# Building a Nanobody Interface Around a Helical Arginine

## The site and the starting binder

A single arginine stands out on this target: it lies on a helix, carries a positive charge, and has a greasy methionine as its immediate neighbor. A binder here has to satisfy charge and oil side by side.

The target is a helix-turn-helix transcriptional regulator from Comamonadaceae, possibly one domain of a longer protein. Proteins of this family typically bind DNA. The binder is a nanobody, a single antibody domain that makes most of its contacts through three loops, CDR1, CDR2 and CDR3.

Target sequence: MERTFSTSEEPTPEERAASSFRMLEAACREAGHFITGDGRVTDEAVAGLLGIAKDTLANWRAEGKGPRHYRIGIKGGRVTYRLDDLARWIESTRDDGPC

Starting binder sequence: QVQLVESGGGLVQAGGSLRLSCAASGNIFYANAWGWYRQTPGSQRELVATISALLGFRAGNTNYVDSVKGRFTISGDNAKNTVYLQMSSLKPEDTAVYYCNLKLFDPDEDEFYNYWGQGTQVTVSS

Predicted complex (target, then binder):
């Protein structure tokens, strides 16, 4: 089987997302955050992983920015995030550069 | 292979200011967080300030121990792989060896490693 990818010095966005997913899993293990069977974590866990206040993350949701989230429960109660979505979001933020 | 080098320590009078720097060499692409810690003889190393590297060095990604809030500011420069600790309104109780820490993810081993500098002495005289 022939495989082609960027050199080891320049990983693709997909390779970076996969590595960031594993990084987020390792961070959850260290912090004791529960990961559901389908790879989801709470908004509290995400705020911790990103190093931001929980209110900052809530403001991003209200402004329609930040990582993709899912609402479950009555009246849109609990918010969860998928680690794979979070990993992709983190890497897209790197590609956009800081402002 | 990652190495951290602190600089900027020294002797300063109470009320004065210092700026510490910590430069990393090597590949730090998956840097998770940087920190400044301090230690006096006979005590455990104390967290002073942290900054998340995951989303770049933006305001709001920082945390401080209560005793330094409003006096110290952690910041960074991605282009130079460097973080800073701006220390103002220094007090004699801030006297310590200050250590830089980098928490870095190794994607080949799926593990975090903590890297530490050699430390820089800060002495605040009354």
């Amino acid at each position: 089987m022939e495989r082609t990818f960027s050199t080891s010095e320049e990983p693709t966005p997909e390779e970076r997302a996969a590595s960031s997913f594993r990084m987020l899993e390792a961070a959850c293990r260290e912090a004791g955050h529960f990961i559901t069977g389908d790879g989801r974590v709470t908004d509290e866990a995400v705020a911790g992983l990103l190093g931001i206040a929980k209110d900052t993350l809530a403001n991003w949701r209200a402004e329609g920015k930040g990582p993709r989230h899912y609402r479950i429960g009555i009246k849109g109660g609990r918010v969860t995030y998928r680690l794979d979505d979070l990993a992709r979001w983190i890497e897209s933020t790197r590609d956009d550069g800081p402002c | 292979q990652v190495q951290l080098v602190e600089s900027g320590g020294g002797l300063v009078q109470a009320g004065g200011s210092l700026r510490l720097s910590c430069a990393a060499s090597g590949n730090i692409f998956y840097a998770n967080a940087w920190g400044w810690y301090r230690q006096t003889p006979g005590s455990q190393r104390e967290l002073v300030a942290t900054i998340s590297a995951l989303l770049g060095f933006r305001a709001g990604n920082t945390n401080y121990v209560d005793s330094v809030k409003g006096r110290f500011t952690i910041s960074g420069d991605n282009a130079k792989n460097t973080v800073y600790l701006q220390m103002s309104s220094l007090k004699p109780e801030d006297t310590a060896v200050y250590y830089c820490n980098l928490k870095l993810f190794d994607p080949d081993e799926d593990e975090f490693y903590n890297y530490w500098g050699q430390g820089t002495q800060v002495t605040v005289s009354s």

Residues are numbered sequentially along each chain, not by an antibody scheme. The structures are computed, and every effect described here rests on an interface score from a structure prediction model, not on a measurement.

The arginine is the target's Arg22. In the starting model, the binder's Asp110 (CDR3) forms a salt bridge with it. Nearby, the binder's Phe112 rests against the target's Met23, Ala26, Ala27 and Glu30, while Lys103 pairs with Glu30. From CDR2, Leu54 reaches the target's Met23, Leu50 and Ile90, and Leu55 reaches Leu50 and Trp89. In CDR1, Phe29 lies against Arg16 and Arg94.

Each step below makes swaps in the best design so far, called the baseline. Try to guess each result from the swaps alone.

## Ser19, Gly51 and the Arg94 edge

Step 1 is Ser52→Asn/Pro107→Glu, in CDR2 and CDR3. The pair is predicted to favor complex formation, and it becomes the new baseline. Ser52 only grazes the target's Leu50 and Gly51, whereas Asn52 settles against Gly51. Pro107 offers a hydrogen bond from its backbone to Arg22; Glu107 instead bonds to and touches Ser19. A plausible reason is that both positions gain polar side chains able to do more at the surface, though the two effects can't be separated.

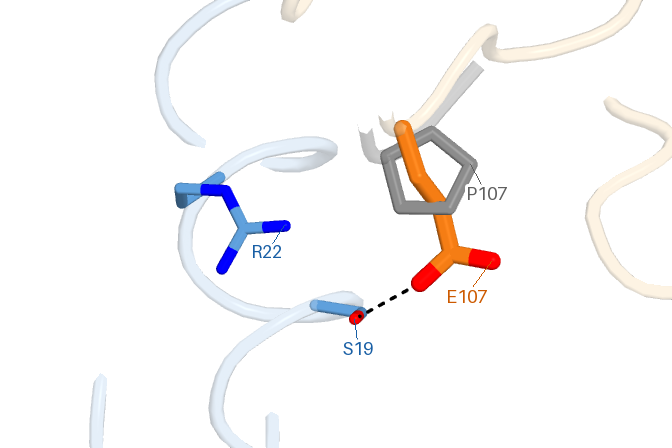
Close-up of Pro107→Glu near the target's Ser19 and Arg22, with the old side chain in gray, the new one in orange and the target's residues in blue. Dashes in these pictures mark polar contacts in a single prediction; the text follows the consensus of the predictions, so the two can differ.

Step 2 stays in CDR1: Phe29→Arg/Asn32→Leu. Predicted binding call: improved relative to the baseline, so both swaps are carried forward. Arg29 keeps the contacts with Arg16 and Arg94 and the backbone hydrogen bond to Arg94, and adds a salt bridge with the target's Glu91. That opposite-charge pairing probably helps, even with Arg16's like charge close by. Leu32 does little more than brush Leu49, so its share is unclear.

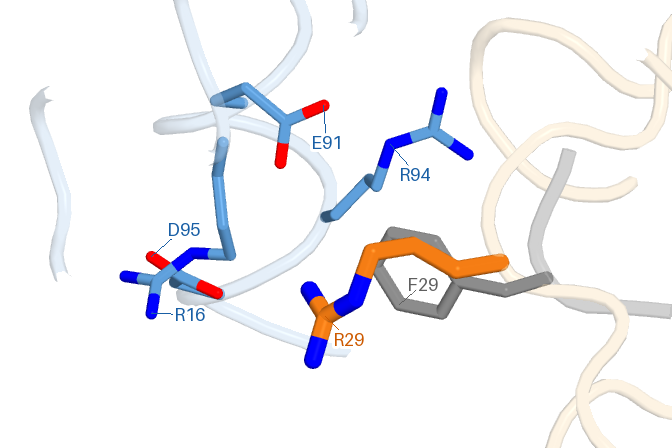
Close-up of Phe29→Arg with the target's Arg16, Glu91, Arg94 and Asp95.

Step 3 is Tyr30→Leu/Gly56→Arg. In the binder, when compared with the baseline, it produces equivalent predicted binding, and the baseline stays. Tyr30 touches the target's Ser19, Ser20 and Met23; Leu30 keeps only Met23. Gly56 has no steady partner, while Arg56 lies against Arg94. One contact area shrinks as another appears, which may be why the two roughly balance.

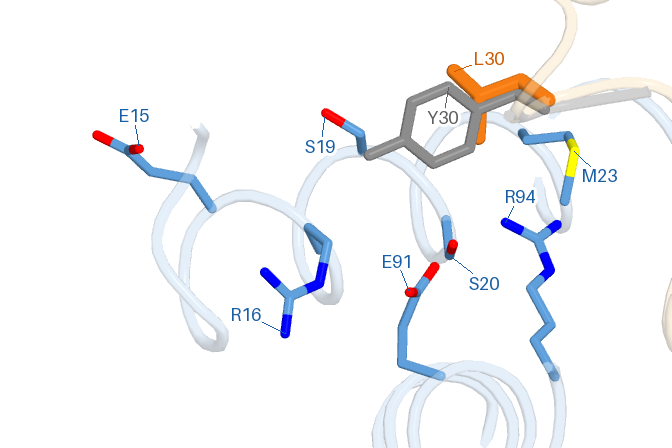
Close-up of Tyr30→Leu among target residues including Ser19, Ser20 and Met23.

Step 4 returns to position 56 with Gly56→Gln/Asp106→Asn. Looking at this pair, the predicted binding verdict is favorable, and it becomes the new baseline. Gln56 rests against Arg94, and its side chain hydrogen-bonds to the backbone of Asp95. A polar side chain where there was none is a reasonable explanation. Position 106 has no steady target contact before or after, so the contacts say nothing about its contribution.

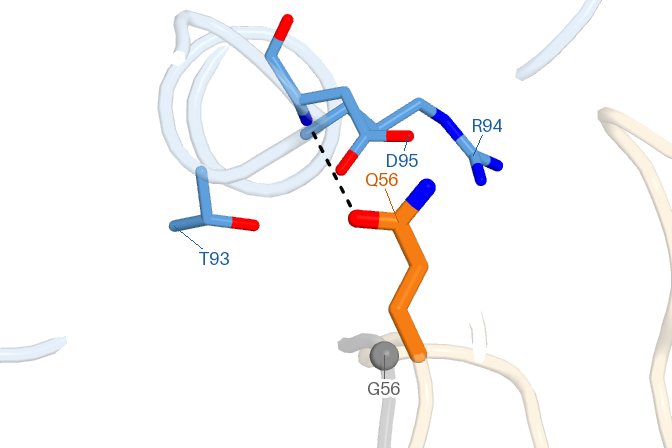
Close-up of Gly56→Gln beside the target's Thr93, Arg94 and Asp95.

## Tyr30, Leu55 and the charged contacts

Step 5 is Tyr30→Thr/Leu55→Thr. Versus the baseline, this variant is probably the weaker binder, so the baseline stays. Thr30 merely grazes Ser19 and Met23, and Thr55 holds on to Trp89 but loses Leu50. Threonine is smaller than tyrosine and more polar than leucine, so the likely cost is lost contact area, from one position or both.

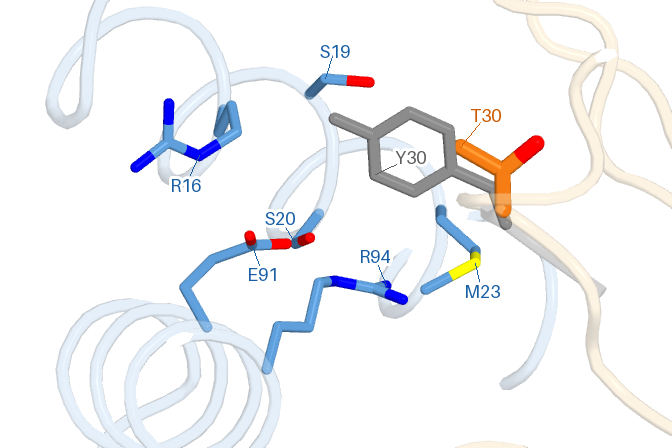
Close-up of Tyr30→Thr among target residues including Ser19, Ser20 and Met23.

Step 6 is gentler: Tyr30→Phe/Leu55→Ile. It likely disfavors complex formation in the model, and the baseline is kept. Phe30 touches the same three residues as Tyr30, lacking only the hydroxyl group. Ile55 keeps Trp89 but, like the threonine before it, loses Leu50. That lost greasy contact may matter, although the missing hydroxyl can't be ruled out.

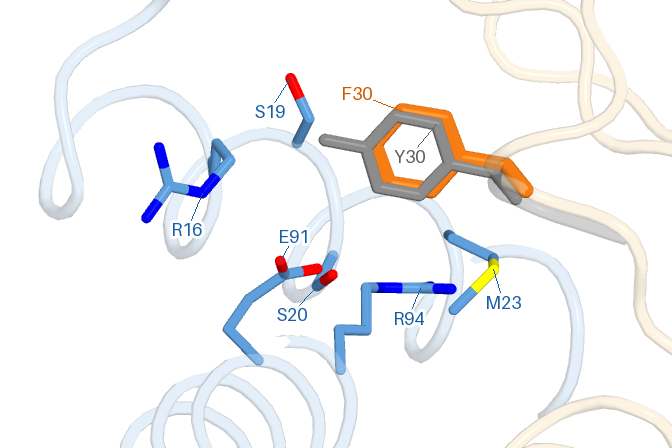
Close-up of Tyr30→Phe among target residues including Ser19, Ser20 and Met23.

Step 7 changes two charged positions: Arg29→Gly/Asp110→Arg. Predicted binding call: greatly weakened relative to the baseline, which stays. Gly29 has no steady target contact, so the salt bridge with Glu91 disappears. Arg110 still touches Arg22, but now sets positive against positive where a salt bridge had been. Lost attraction and new repulsion probably both contribute, in unknown proportion.

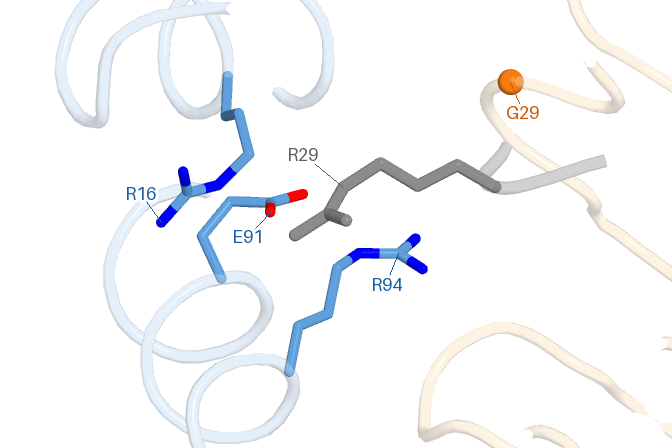
Close-up of Arg29→Gly with the target's Arg16, Glu91 and Arg94.

Step 8 is Leu32→Phe/Glu107→Asp. In the binder, it produces predicted binding equivalent to the baseline's, and the baseline stays. Phe32 rests against Met23 and Ala27, where Leu32 only skims Ala27 and Leu49. Asp107 keeps everything Glu107 has: the hydrogen bond and contact with Ser19, and the backbone hydrogen bond to Arg22. Aspartate carries the same charge on a shorter side chain, which may explain why so little changes there.

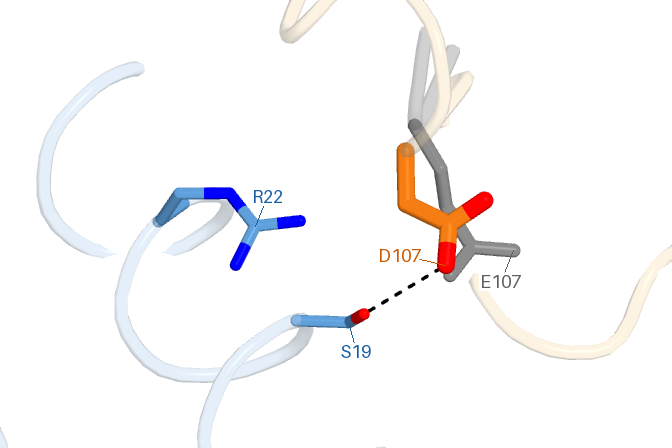
Close-up of Glu107→Asp near the target's Ser19 and Arg22.

Step 9 is Tyr30→Ile/Asn52→Gln. Looking at the pair, the predicted binding verdict is unfavorable, and the baseline stays. Ile30 keeps Ser19 and Met23 but not Ser20. Gln52 still touches Gly51, yet loses the side-chain hydrogen bond that Asn52 makes to the backbone of Leu49. Glutamine has the same chemical group on a longer side chain, so length may be the problem at 52. The variant also loses Glu107's backbone hydrogen bond to Arg22.

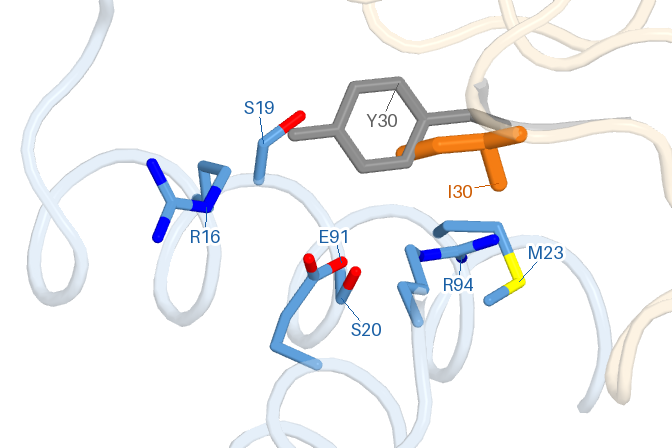
Close-up of Tyr30→Ile among target residues including Ser19, Ser20 and Met23.

## Phe112 and the Met23 to Glu30 surface

Step 10 enlarges two greasy positions: Leu55→Phe/Phe112→Trp. Versus the baseline, this variant is probably much the weaker binder, and the baseline stays. Phe55 touches Trp60 and Trp89 but gives up Leu50. Trp112 keeps Met23, Ala26 and Ala27 but no longer touches Glu30. Added bulk may fit poorly at one site or both; the pairing doesn't say which.

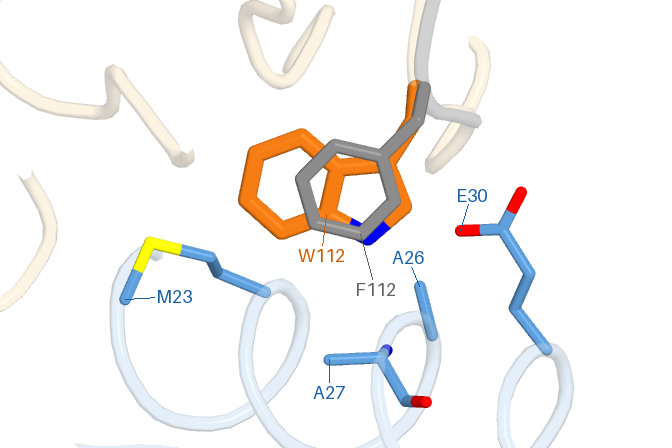
Close-up of Phe112→Trp against the target's Met23, Ala26, Ala27 and Glu30.

Step 11 is Asp110→Trp/Phe112→Tyr. It is predicted to disfavor complex formation strongly, so the baseline stays. Trp110 still touches Arg22 and makes a backbone hydrogen bond to Arg29, but it has no charge with which to replace the salt bridge. Tyr112 keeps all of Phe112's contacts and adds a side-chain hydrogen bond to the backbone of Met23. Losing the charge pair at 110 is therefore the more visible cost, though not a proven cause.

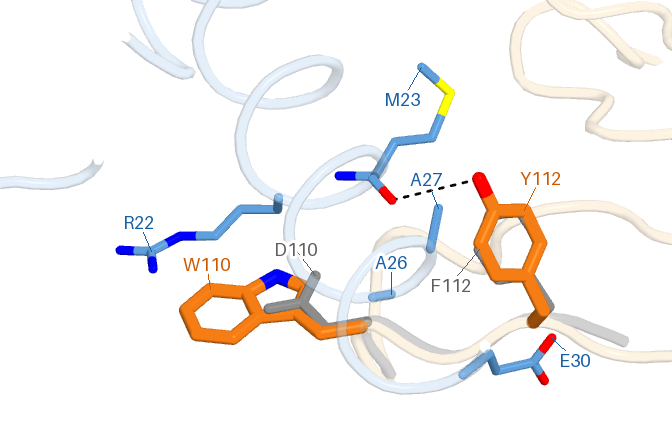
Close-up of Phe112→Tyr and Asp110→Trp with the target's Arg22, Met23, Ala26, Ala27 and Glu30.

Step 12 is Arg58→Thr/Phe112→Lys. Predicted binding call: far weaker than the baseline, which is kept. The side chain of Arg58 hydrogen-bonds to the backbone of the target's Thr93; Thr58 has no steady contact. Lys112 forms a salt bridge with Glu30 but gives up the greasy contacts with Met23 and the alanines, while Lys103 loses its own salt bridge with Glu30. The new charge pair seems to replace an old one instead of adding to it.

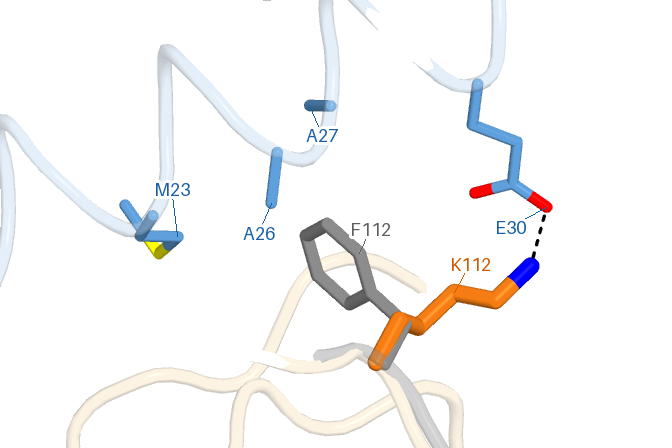
Close-up of Phe112→Lys with the target's Met23, Ala26, Ala27 and Glu30.

Step 13 is Leu55→Tyr/Phe112→Tyr. In the binder, it produces much looser predicted binding than the baseline, which stays. Tyr55 reaches Trp60, Trp89 and Thr93 but not Leu50. Tyr112 touches Ala27 and Glu30, this time without Met23 or Ala26. Both swaps put a polar hydroxyl on a greasy position, a plausible handicap, but their effects remain entangled.

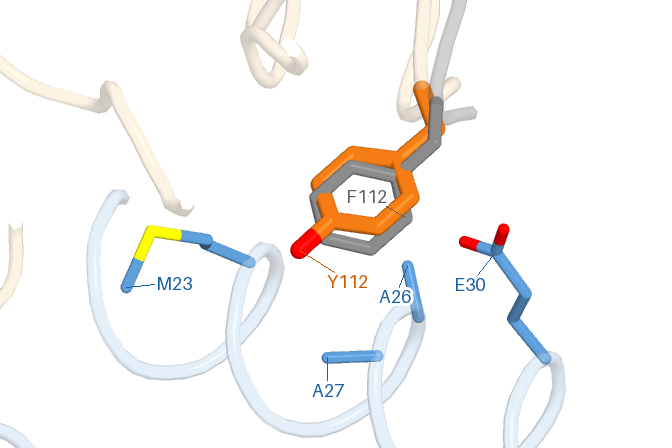
Close-up of Phe112→Tyr with the target's Met23, Ala26, Ala27 and Glu30.

## CDR2 at Gly51 and its neighbors

Step 14 is Asn52→Ser/Gln56→Arg. Looking at this pair, the predicted binding verdict is unfavorable, and the baseline stays. Ser52 only skims Leu50 and Gly51, without the hydrogen bond to Leu49's backbone. Arg56 still lies against Arg94 but loses the hydrogen bond to Asp95's backbone. The loss of two polar contacts is a sensible explanation, with the shares unknown.

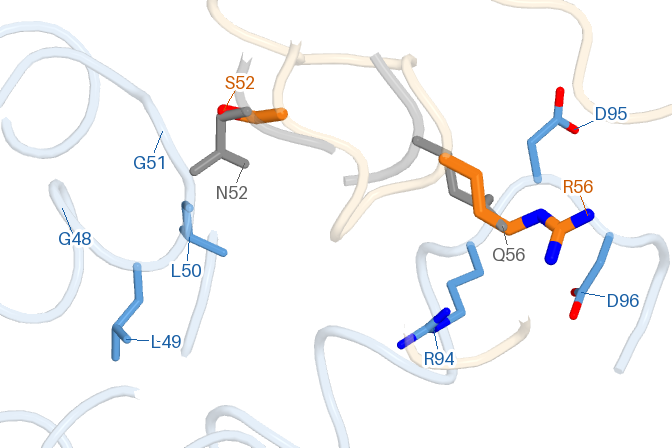
Close-up of Asn52→Ser and Gln56→Arg near target residues including Leu49, Gly51, Arg94 and Asp95.

Step 15 is Leu54→Ser/Asp110→Pro. Versus the baseline, this variant is probably by far the weaker binder, so the baseline stays. The model doesn't settle on a trustworthy placement for it, so its new contacts can't be read. What goes missing is clearer: serine is too small and polar to stand in for Leu54 against Met23, Leu50 and Ile90, and proline has no charge to offer Arg22.

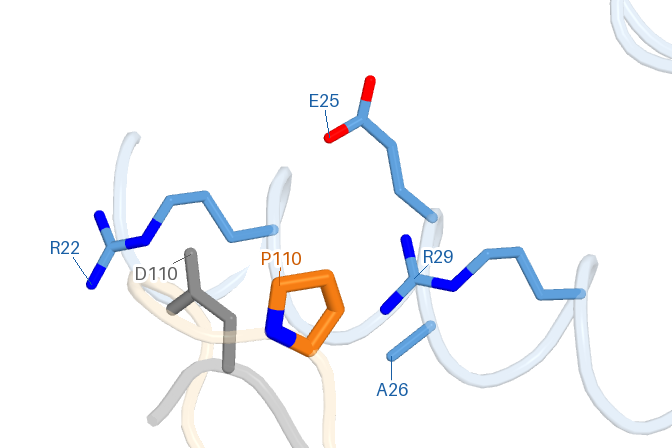
Close-up of Asp110→Pro, with the variant laid onto the earlier design's pose, near the target's Arg22, Glu25, Ala26 and Arg29.

Step 16 is Leu32→Thr/Asn52→Lys. It likely leaves complex formation unaffected in the model, and the baseline stays. Thr32 touches Met23. Lys52 keeps contact with Gly51, and its side chain hydrogen-bonds to the backbone of Gly48 instead of Leu49. Exchanging one such bond for another may be why little changes.

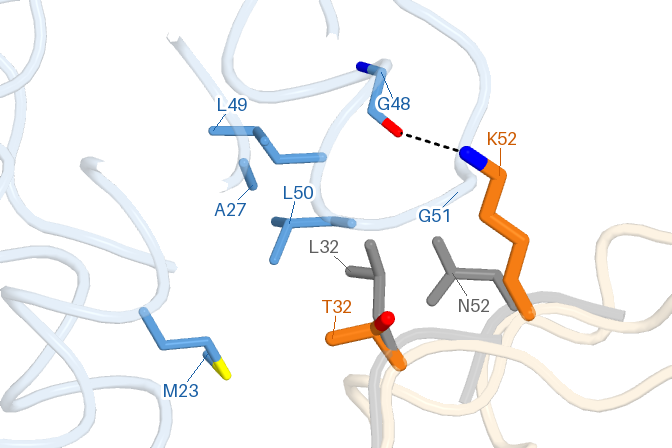
Close-up of Asn52→Lys and Leu32→Thr with target residues including Met23, Gly48, Leu49 and Gly51.

Step 17 is Tyr30→Asn/Asn52→Leu. Predicted binding call: greatly weakened relative to the baseline, which stays. Asn30 hydrogen-bonds to Ser19 and touches Met23, but loses Ser20. Leu52 hovers near Gly48 through Gly51 without a firm contact, and its greasy side chain cannot hydrogen-bond to Leu49's backbone. That lost bond probably contributes, as may the loss of Glu107's backbone bond to Arg22.

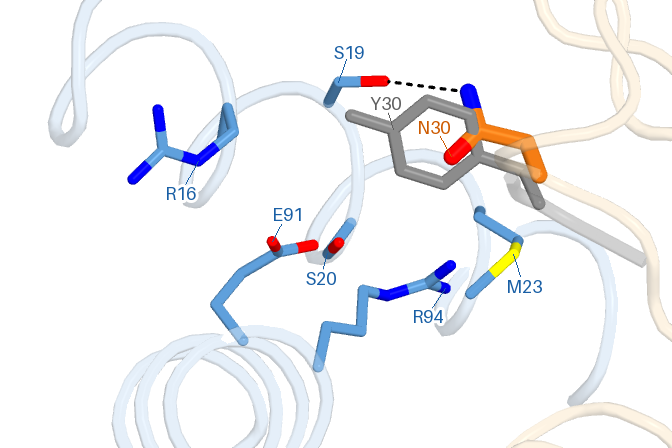
Close-up of Tyr30→Asn among target residues including Ser19, Ser20 and Met23.

Step 18 is Glu107→Leu/Phe112→Trp. In the binder, it produces looser predicted binding than the baseline, which stays. Leu107 still touches Ser19 and keeps the backbone hydrogen bond to Arg22, but its side chain cannot hydrogen-bond to Ser19. Trp112 again loses Glu30. Either loss could be responsible.

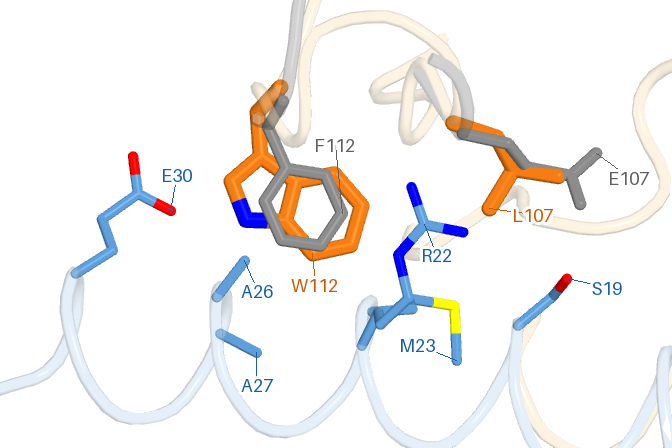
Close-up of Phe112→Trp and Glu107→Leu with target residues including Ser19, Arg22, Met23 and Glu30.

Step 19 is Arg29→Tyr/Leu55→Val. Looking at this pair, the predicted binding verdict is neutral, so the baseline stays. Tyr29 touches Arg16, Glu91 and Arg94, trades the salt bridge for a hydrogen bond to Glu91, and keeps the backbone bond to Arg94. Val55 retains both Leu50 and Trp89. With the main contacts largely preserved, an even result makes sense.

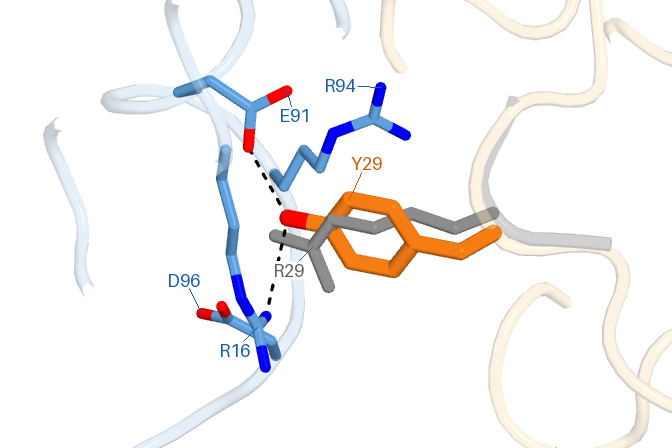
Close-up of Arg29→Tyr with the target's Arg16, Glu91, Arg94 and Asp96.

## The overall best design

The best design is the baseline set at step 4. It differs from the start by Phe29→Arg, Asn32→Leu, Ser52→Asn, Gly56→Gln, Asp106→Asn and Pro107→Glu, and is predicted to bind far better than the start. Whether it binds in reality is unknown.

Best binder sequence: QVQLVESGGGLVQAGGSLRLSCAASGNIRYALAWGWYRQTPGSQRELVATINALLQFRAGNTNYVDSVKGRFTISGDNAKNTVYLQMSSLKPEDTAVYYCNLKLFNEDEDEFYNYWGQGTQVTVSS

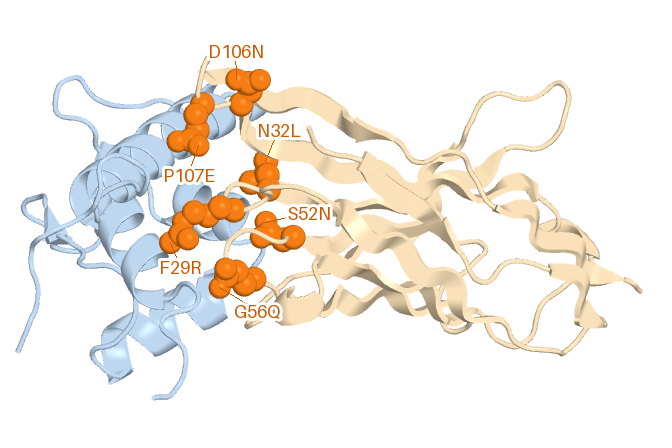
The whole final complex, with the target in pale blue, the binder in pale orange and the side chains that differ from the start as orange spheres.

## What this target wants from a binder

These lessons are what the predictions favor, and because the swaps came in pairs, most carry some doubt.

Facing Arg22, position 110 favors a negative charge. Arginine, tryptophan and proline there all appear in much weaker variants, each with a second swap. Position 107 favors an acid that can hydrogen-bond to Ser19: glutamate and aspartate look interchangeable, while leucine appears in a weaker pair.

Against Met23, Ala26, Ala27 and Glu30, position 112 favors phenylalanine. Tryptophan, tyrosine and lysine never appear in a variant that holds its ground. Position 55 favors a greasy side chain that reaches both Leu50 and Trp89, as leucine and valine do. Isoleucine, threonine, phenylalanine and tyrosine all lose Leu50, and all appear in weaker variants. Leu54 and Arg58 look worth keeping, on the evidence of one paired swap each.

Position 52 favors a side chain that hydrogen-bonds to the backbone around Gly48 and Leu49. Asparagine and lysine do so; serine, glutamine and leucine don't. At position 56, glutamine suits the Arg94 and Asp95 edge. Position 29 favors a partner for Glu91, either arginine or tyrosine, and glycine is best avoided.

Position 30 is best left as tyrosine: leucine comes out even in its one pairing, while the other replacements accompany weaker predictions. Position 32 is tolerant, with leucine, phenylalanine and threonine giving similar results. The effect of position 106 remains unexplained.

Above all, keep the negative charge opposite Arg22 and the greasy contacts beside it, and add polar side chains at the edges where they can find a partner.